# Nanobody variants against ribosomal protein uL24

The target was the bacterial large ribosomal subunit protein uL24.

Target sequence: MKIKTGDNVKVLTGKDHGKTGKVTQTLFHEQKQRWFVVVEGLNAMKRHMKPRQRGEKGQVLELSRPVDASNVMVIDPSSKKPTRVGYKKEGSTKKRIAKVSGEYLD

Starting nanobody (VHH), numbered sequentially rather than by an antibody scheme: EVQLVESGGGLVQPGGSLTLSCAASGSIFYIDLMAWYRQAPGKKRELVAGISSTGKTEYADSVKGRFTISRDNAKNSVYLQMNSLRAEDTAVYYCAVVTYFDGFETHWGQGTLVTVSS

Structure prediction before any mutation:
Amino acid sequence: MKIKTGDNVKVLTGKDHGKTGKVTQTLFHEQKQRWFVVVEGLNAMKRHMKPRQRGEKGQVLELSRPVDASNVMVIDPSSKKPTRVGYKKEGSTKKRIAKVSGEYLD
Amino acid sequence: EVQLVESGGGLVQPGGSLTLSCAASGSIFYIDLMAWYRQAPGKKRELVAGISSTGKTEYADSVKGRFTISRDNAKNSVYLQMNSLRAEDTAVYYCAVVTYFDGFETHWGQGTLVTVSS
């Protein structure tokens, strides 16, 4: 998969369209045979935790759910623009490049 | 099936420290929330601390500044560092883990006893 933990990404579709955030996890869904990513601040749900005592305000924790990796695009740190990811062979390894700028993402 | 293994409880003097650990095992796609709850005798179970997969945390007011929750996503583990322990912290502490695959499921540990004795 072309997206890595630590990348900044932009959401391409859905209710979070246009929002950006940092990838914190990449996940492979075995039954769906698709990659998902968890992005800080995206696909967020508030979970209300039960109040400790009667009359106290309940605690709330914001939780980010996995989104399909095909719904996000890497943001090139050098140009600050959304970019497709390419690859350039460097000896025995491949390194990711931002197609928008030609600069390395790794 | 998800199983939770808690450890780290015990007897400690007031002002002392303990670290609780909980490891989740089994078939896991994504862990949404990891949390510690506690229940003292004759009292309702209460949230102590929670941590999201992105590192966002929440604490009960009574433990803020004394307890620190942390999480290791690679090990599917959650930790509770408890410092400056007080008699009122005496309780059975429970690990709670919310998994996500096609829907959410909450899993509970067996509990580990923490006794703070003056």

Every structure and binding outcome here was computed, and none was measured.

Mutant 1. F29→W with Y30→P, both in CDR1, was predicted to make a far looser binder than the starting parent sequence. Binder F29 had rested against target L27, F28, H29 and F36, while binder Y30 had covered target L27, V38 and P66 and hydrogen-bonded to the S64 backbone. The mutant could not be placed reliably, and neither edit could be blamed alone.

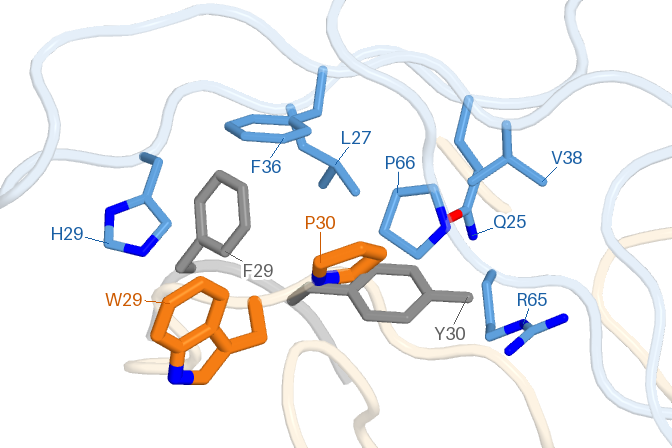
F29→W and Y30→P near target L27, H29, F36, V38 and P66, with old side chains gray, new ones orange and target residues blue. Dashes in these pictures mark polar contacts in a single prediction; the text counts only contacts that most of the models share.

Mutant 2. With F29→L alone in place, predicted binding fell. No dependable binding arrangement emerged. Leucine is still hydrophobic, so the target patch around F28, H29 and F36 probably also depended on the size and flat shape of the phenyl ring.

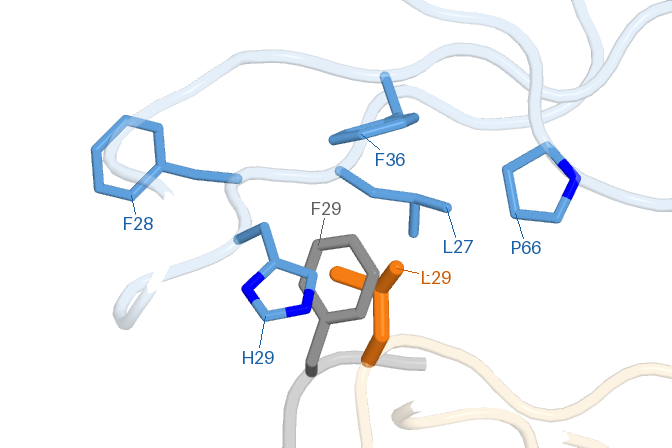
F29→L beside target L27, F28, H29 and F36.

Mutant 3. The computed call for F29→P with T54→S was a large loss. Binder T54, in CDR2, had leaned on target T24, but the mutant's position was too uncertain to assign contacts. Proline removed the ring at binder position 29 and may have distorted CDR1, although its effect was not separated from the serine's.

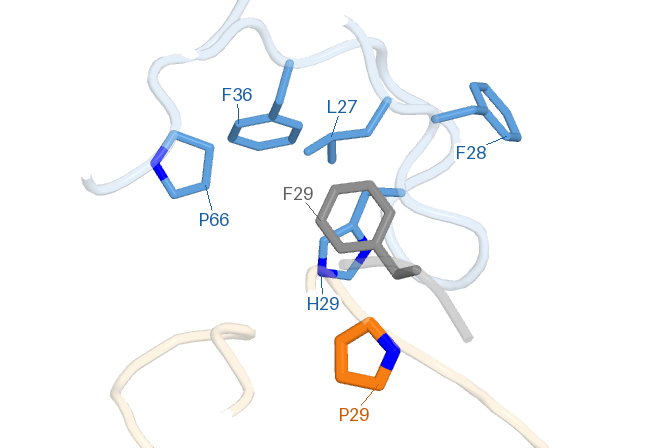
F29→P beside target L27, F28, H29 and F36.

Mutant 4. Once F29→Q and E58→R were introduced, the binder was predicted to hold the target far more loosely. Glutamine put a polar group in place of the aromatic ring, and arginine reversed the charge of a CDR2 residue that had lain against target L61. Either could have contributed, and no trustworthy complex was available to inspect.

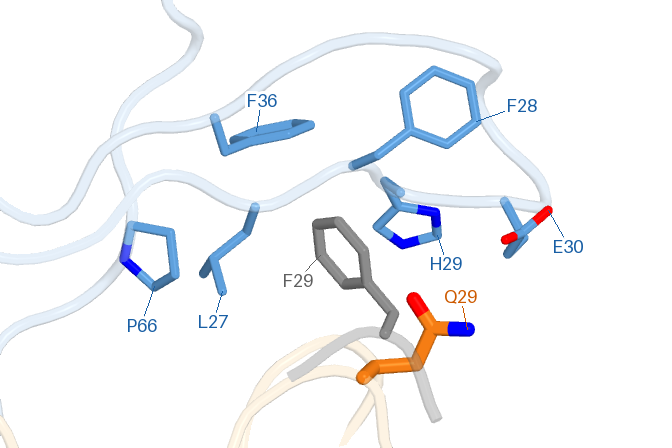
F29→Q beside target L27, F28, H29 and F36.

Mutant 5. With the binder carrying S52→T in CDR2, the complex was expected to be more stable. Serine had only grazed the target strand from L61 to L63, whereas threonine settled against L61, plausibly through its extra methyl group. Elsewhere, binder D32 gained a hydrogen bond to the target S64 backbone, and binder Y100 and F104 reached target R65 and M45, respectively, while binder L33 left target L63. This mutant became the parent sequence.

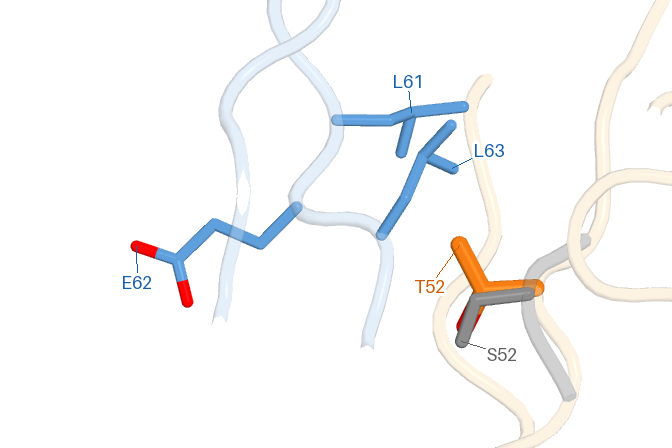
S52→T beside target L61, E62 and L63.

Mutant 6. Y59→F in CDR2 was predicted to leave the binder about as tight as the parent sequence. Both rings merely brushed target Q59, suggesting that the tyrosine hydroxyl contributed little. The edit was not kept.

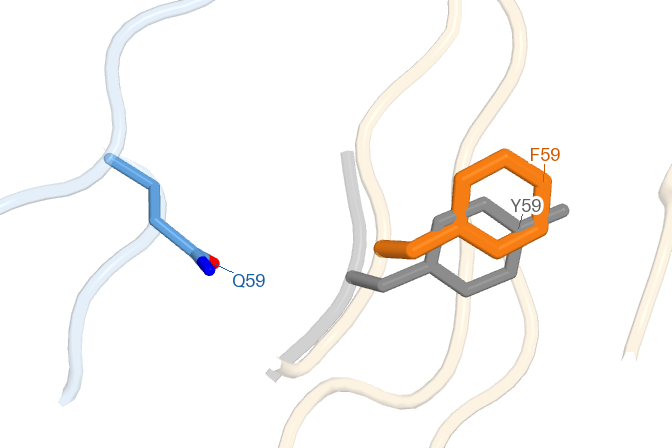
Y59→F beside target Q59.

Mutant 7. With S53→D in CDR2, modelled binding fell. Serine had skimmed target Q25 and V38, and aspartate formed a hydrogen bond to Q25. Other contacts appeared too, including a salt bridge from binder D102 to target K32, so the contacts did not explain the loss. Partly burying a charge near target V38 was one possible cost.

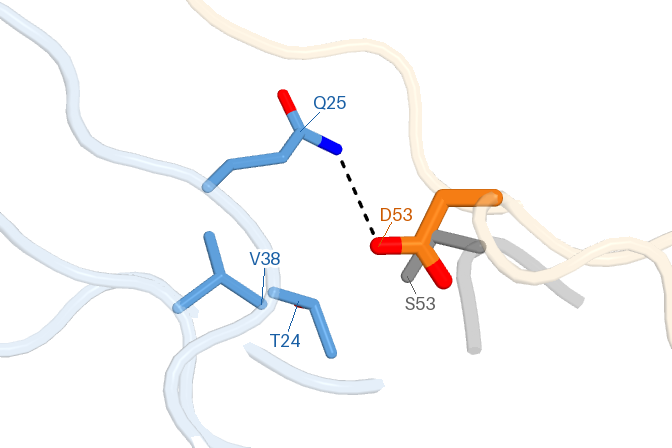
S53→D near target T24, Q25 and V38.

Mutant 8. The predicted call for V98→Y in CDR3 was essentially no change. Valine had scarcely reached target R47 and L63, while tyrosine lay against R47 and hydrogen-bonded to it. The added contact brought no evident benefit, and the parent sequence kept valine.

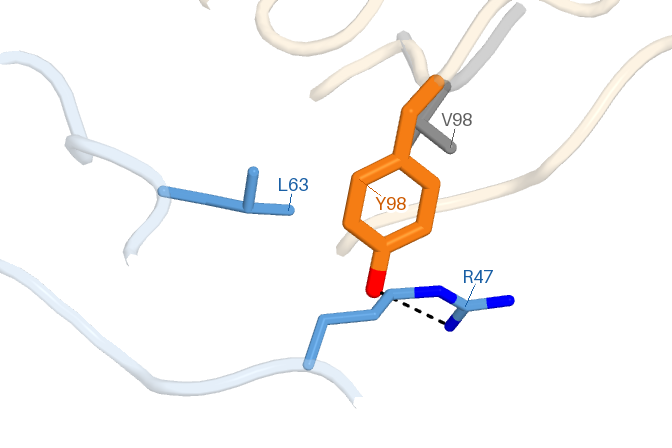
V98→Y near target R47 and L63.

Mutant 9. Once F29→W was paired with D102→L in CDR3, the binder was expected to attach more loosely. Tryptophan kept phenylalanine's partners and added a hydrogen bond to the target F28 backbone. Leucine grazed target H29 and Q31, where aspartate had made no lasting contact. Binder Y100 and T106 lost their respective contacts with target R65 and R47, hinting that one or both edits had shifted CDR3.

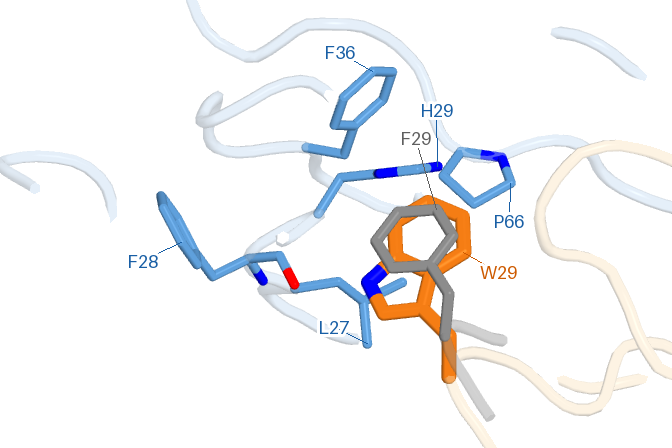
F29→W among target L27, F28, H29, F36 and P66.

Mutant 10. With the binder carrying F29→V and L33→Y in CDR1, the complex was modelled as less stable. Valine still met target L27 and H29 but fell short of F28, F36 and P66. Tyrosine preserved leucine's contacts with target M49 and L61 and hydrogen-bonded to Q59, while several contacts elsewhere were rearranged. The smaller footprint at binder position 29 was a plausible cause, though not an isolated one.

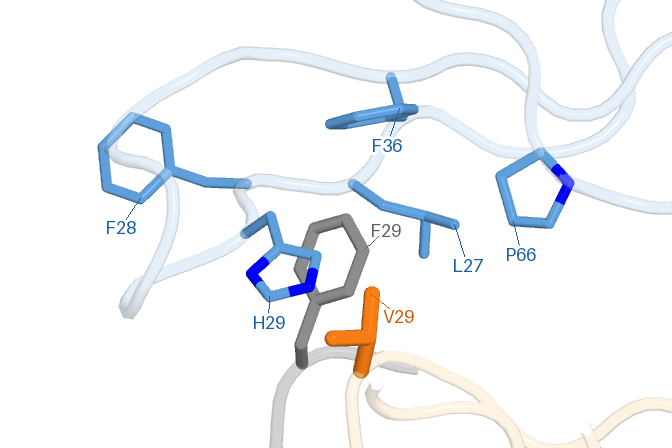
F29→V near target L27, F28, H29, F36 and P66.

Mutant 11. T52→K was predicted to make the binder neither appreciably tighter nor looser than the parent sequence. Lysine traded threonine's contact with target L61 for a hydrogen bond to the target E62 backbone. Binder V98 gained target L63, while binder L33 and L47 lost target M49. These exchanges may have balanced out, and threonine stayed.

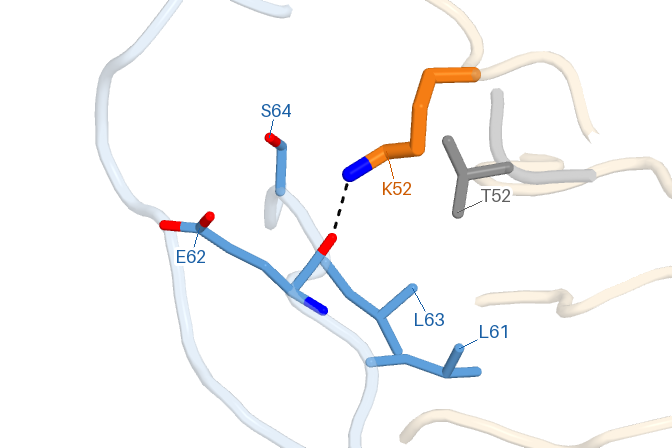
T52→K along target L61, E62, L63 and S64.

Mutant 12. With Y30→I and E58→V in place, predicted binding fell sharply. Binder Y30 had combined nonpolar contact with a hydrogen bond to the target S64 backbone, and binder E58 had touched target Q59. The mutant had no reliable placement. Isoleucine lacks tyrosine's reach and hydroxyl, a plausible cost, but the valine may have shared the blame.

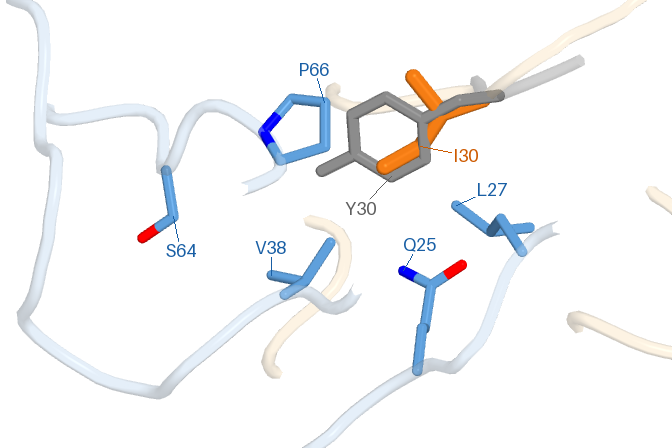
Y30→I near target L27, V38, S64 and P66.

Mutant 13. The computed call for F104→I in CDR3 was a loss. Phenylalanine had spanned target M45, L63 and R65, whereas isoleucine reached only M45. Binder L33 regained target L63, which apparently did not make up for the lost coverage, including that of target R65.

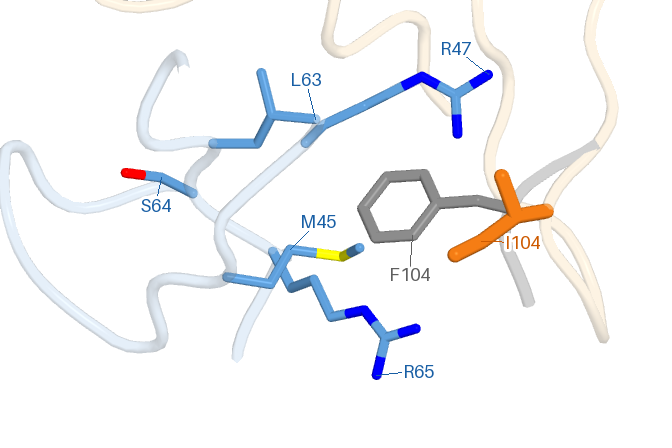
F104→I near target M45, R47, L63 and R65.

Mutant 14. Once S53→Y and F101→T were introduced, the binder was predicted to grip the target more loosely. Tyrosine lay against target Q25, which serine had hardly touched, and binder Y30 also reached it. In CDR3, threonine gave up phenylalanine's contacts with target H29 and Q31. That loss or the added bulk in CDR2 could have been responsible.

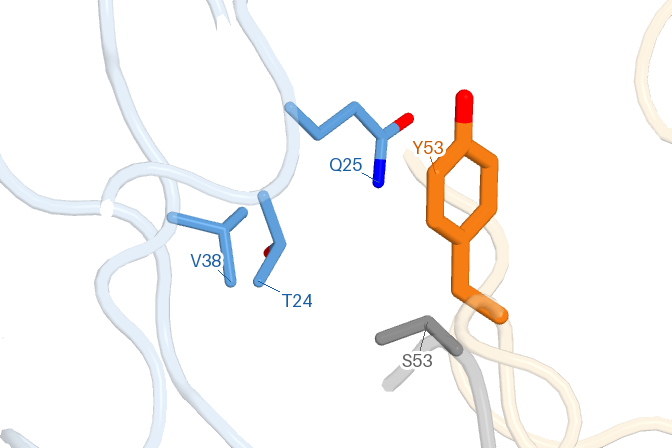
S53→Y near target T24, Q25 and V38.

Mutant 15. With the binder carrying T57→N in CDR2 and Y100→F in CDR3, the complex was expected to be about as stable as before. Neither residue at binder position 57 steadily touched the target. Both rings at binder position 100 rested on target R65 and P66, suggesting that the hydroxyl was dispensable. Neither edit was kept.

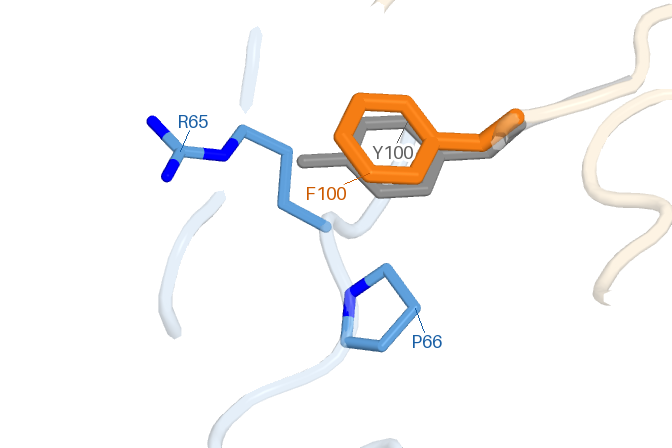
Y100→F beside target R65 and P66.

Mutant 16. D32→P in CDR1 with F101→N in CDR3 was predicted to make a tighter binder than the parent sequence. Proline kept aspartate's contact with target L63 but lost its hydrogen bond to the S64 backbone. Asparagine left target Q31, stayed against H29 and added a hydrogen bond to it, while binder D102 formed a salt bridge with target K32. A polar side chain may have suited the histidine, but neither edit was tested alone. Both entered the parent sequence.

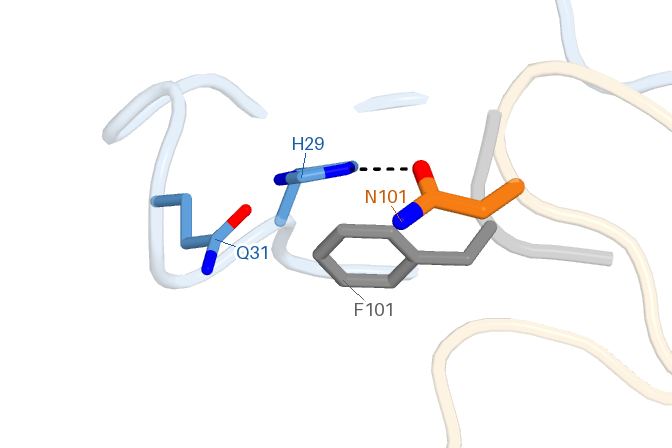
F101→N beside target H29 and Q31.

Mutant 17. With L33→W and T54→H in place, modelled binding stayed roughly level. Tryptophan retained leucine's contacts with target L61 and L63 but lost M49. Histidine kept threonine's contact with target T24 and added E40. Despite new framework contacts with target G55 and Q59, the larger side chains offered no clear advantage and were not kept.

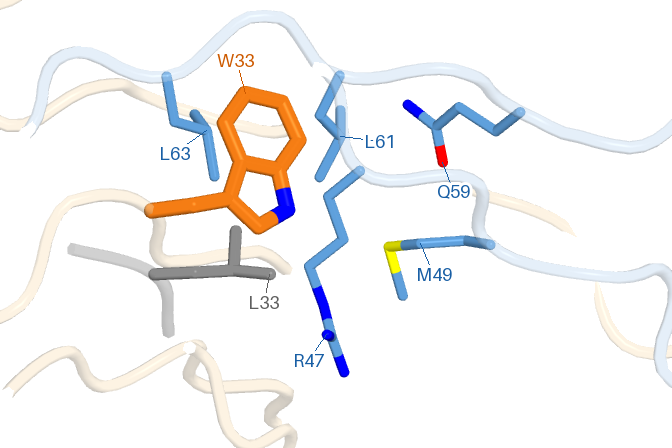
L33→W near target M49, L61 and L63.

Mutant 18. The predicted call for P32→E with F104→E was a gain. Binder E32 kept proline's contact with target L63 and added a salt bridge to R65. Binder E104 exchanged the ring's packing against target M45, L63 and R65 for salt bridges to R47 and R65. Binder K56 also paired with target E40. Matching the arginines' positive charge probably helped, although the credit could not be divided between the edits. Both were kept.

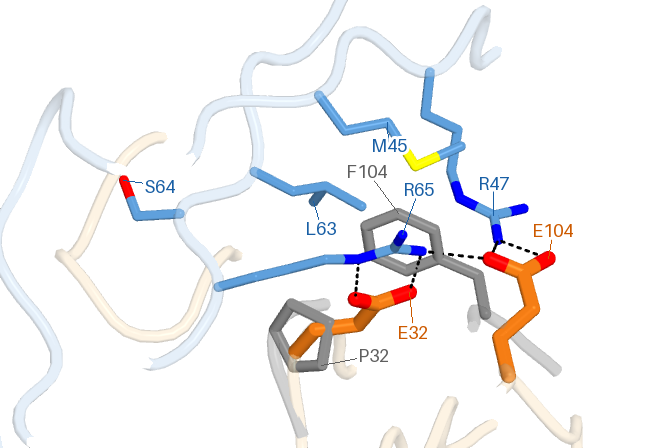
P32→E and F104→E near target M45, R47, L63 and R65.

The best design overall was mutant 18, which differed from the start by D32→E, S52→T, F101→N and F104→E. It was predicted to bind far better than the start, with moderate confidence in its modelled interface.

Final sequence: EVQLVESGGGLVQPGGSLTLSCAASGSIFYIELMAWYRQAPGKKRELVAGITSTGKTEYADSVKGRFTISRDNAKNSVYLQMNSLRAEDTAVYYCAVVTYNDGEETHWGQGTLVTVSS

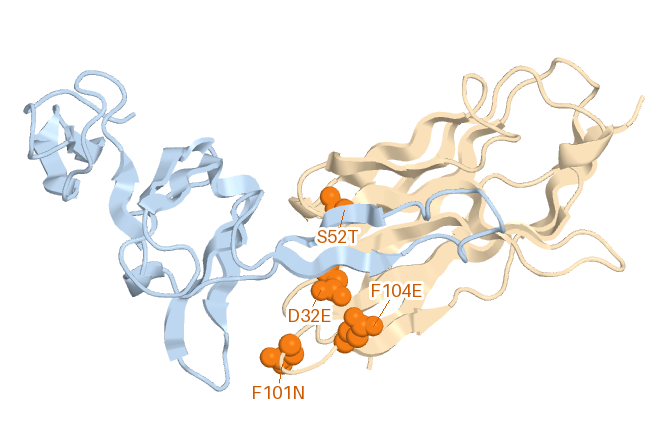
The whole final complex, with the target pale blue, the binder pale orange and side chains that differ from the start as orange spheres.

Against this target, the predictions favored an aromatic anchor in CDR1: binder F29 on target L27, F28, H29, F36 and P66, and binder Y30 beside it, reaching target V38 and the S64 backbone. Binder position 52 did better with threonine, or about equally with lysine, than with serine, apparently by engaging the target strand around L61 and E62. Hydrophobic binder L33 covered target M49 and L63, and either tyrosine or phenylalanine at binder position 100 covered target R65 and P66.

Around that core, the predictions favored complementary polar groups, though these were tested in pairs of edits. Glutamates at binder positions 32 and 104 together engaged target R47 and R65, and binder N101 hydrogen-bonded to target H29. Further salt bridges joined binder D102 to target K32, and binder K56 to target E40 and E62.

The predictions argued against replacing binder F29, Y30 or S53, since every mutant that did so fared worse, although Y30 was never changed alone. They also disfavored a shorter nonpolar side chain at binder position 104 that failed to reach target R65. Extra bulk or an added hydrogen bond was not in itself enough to raise predicted binding.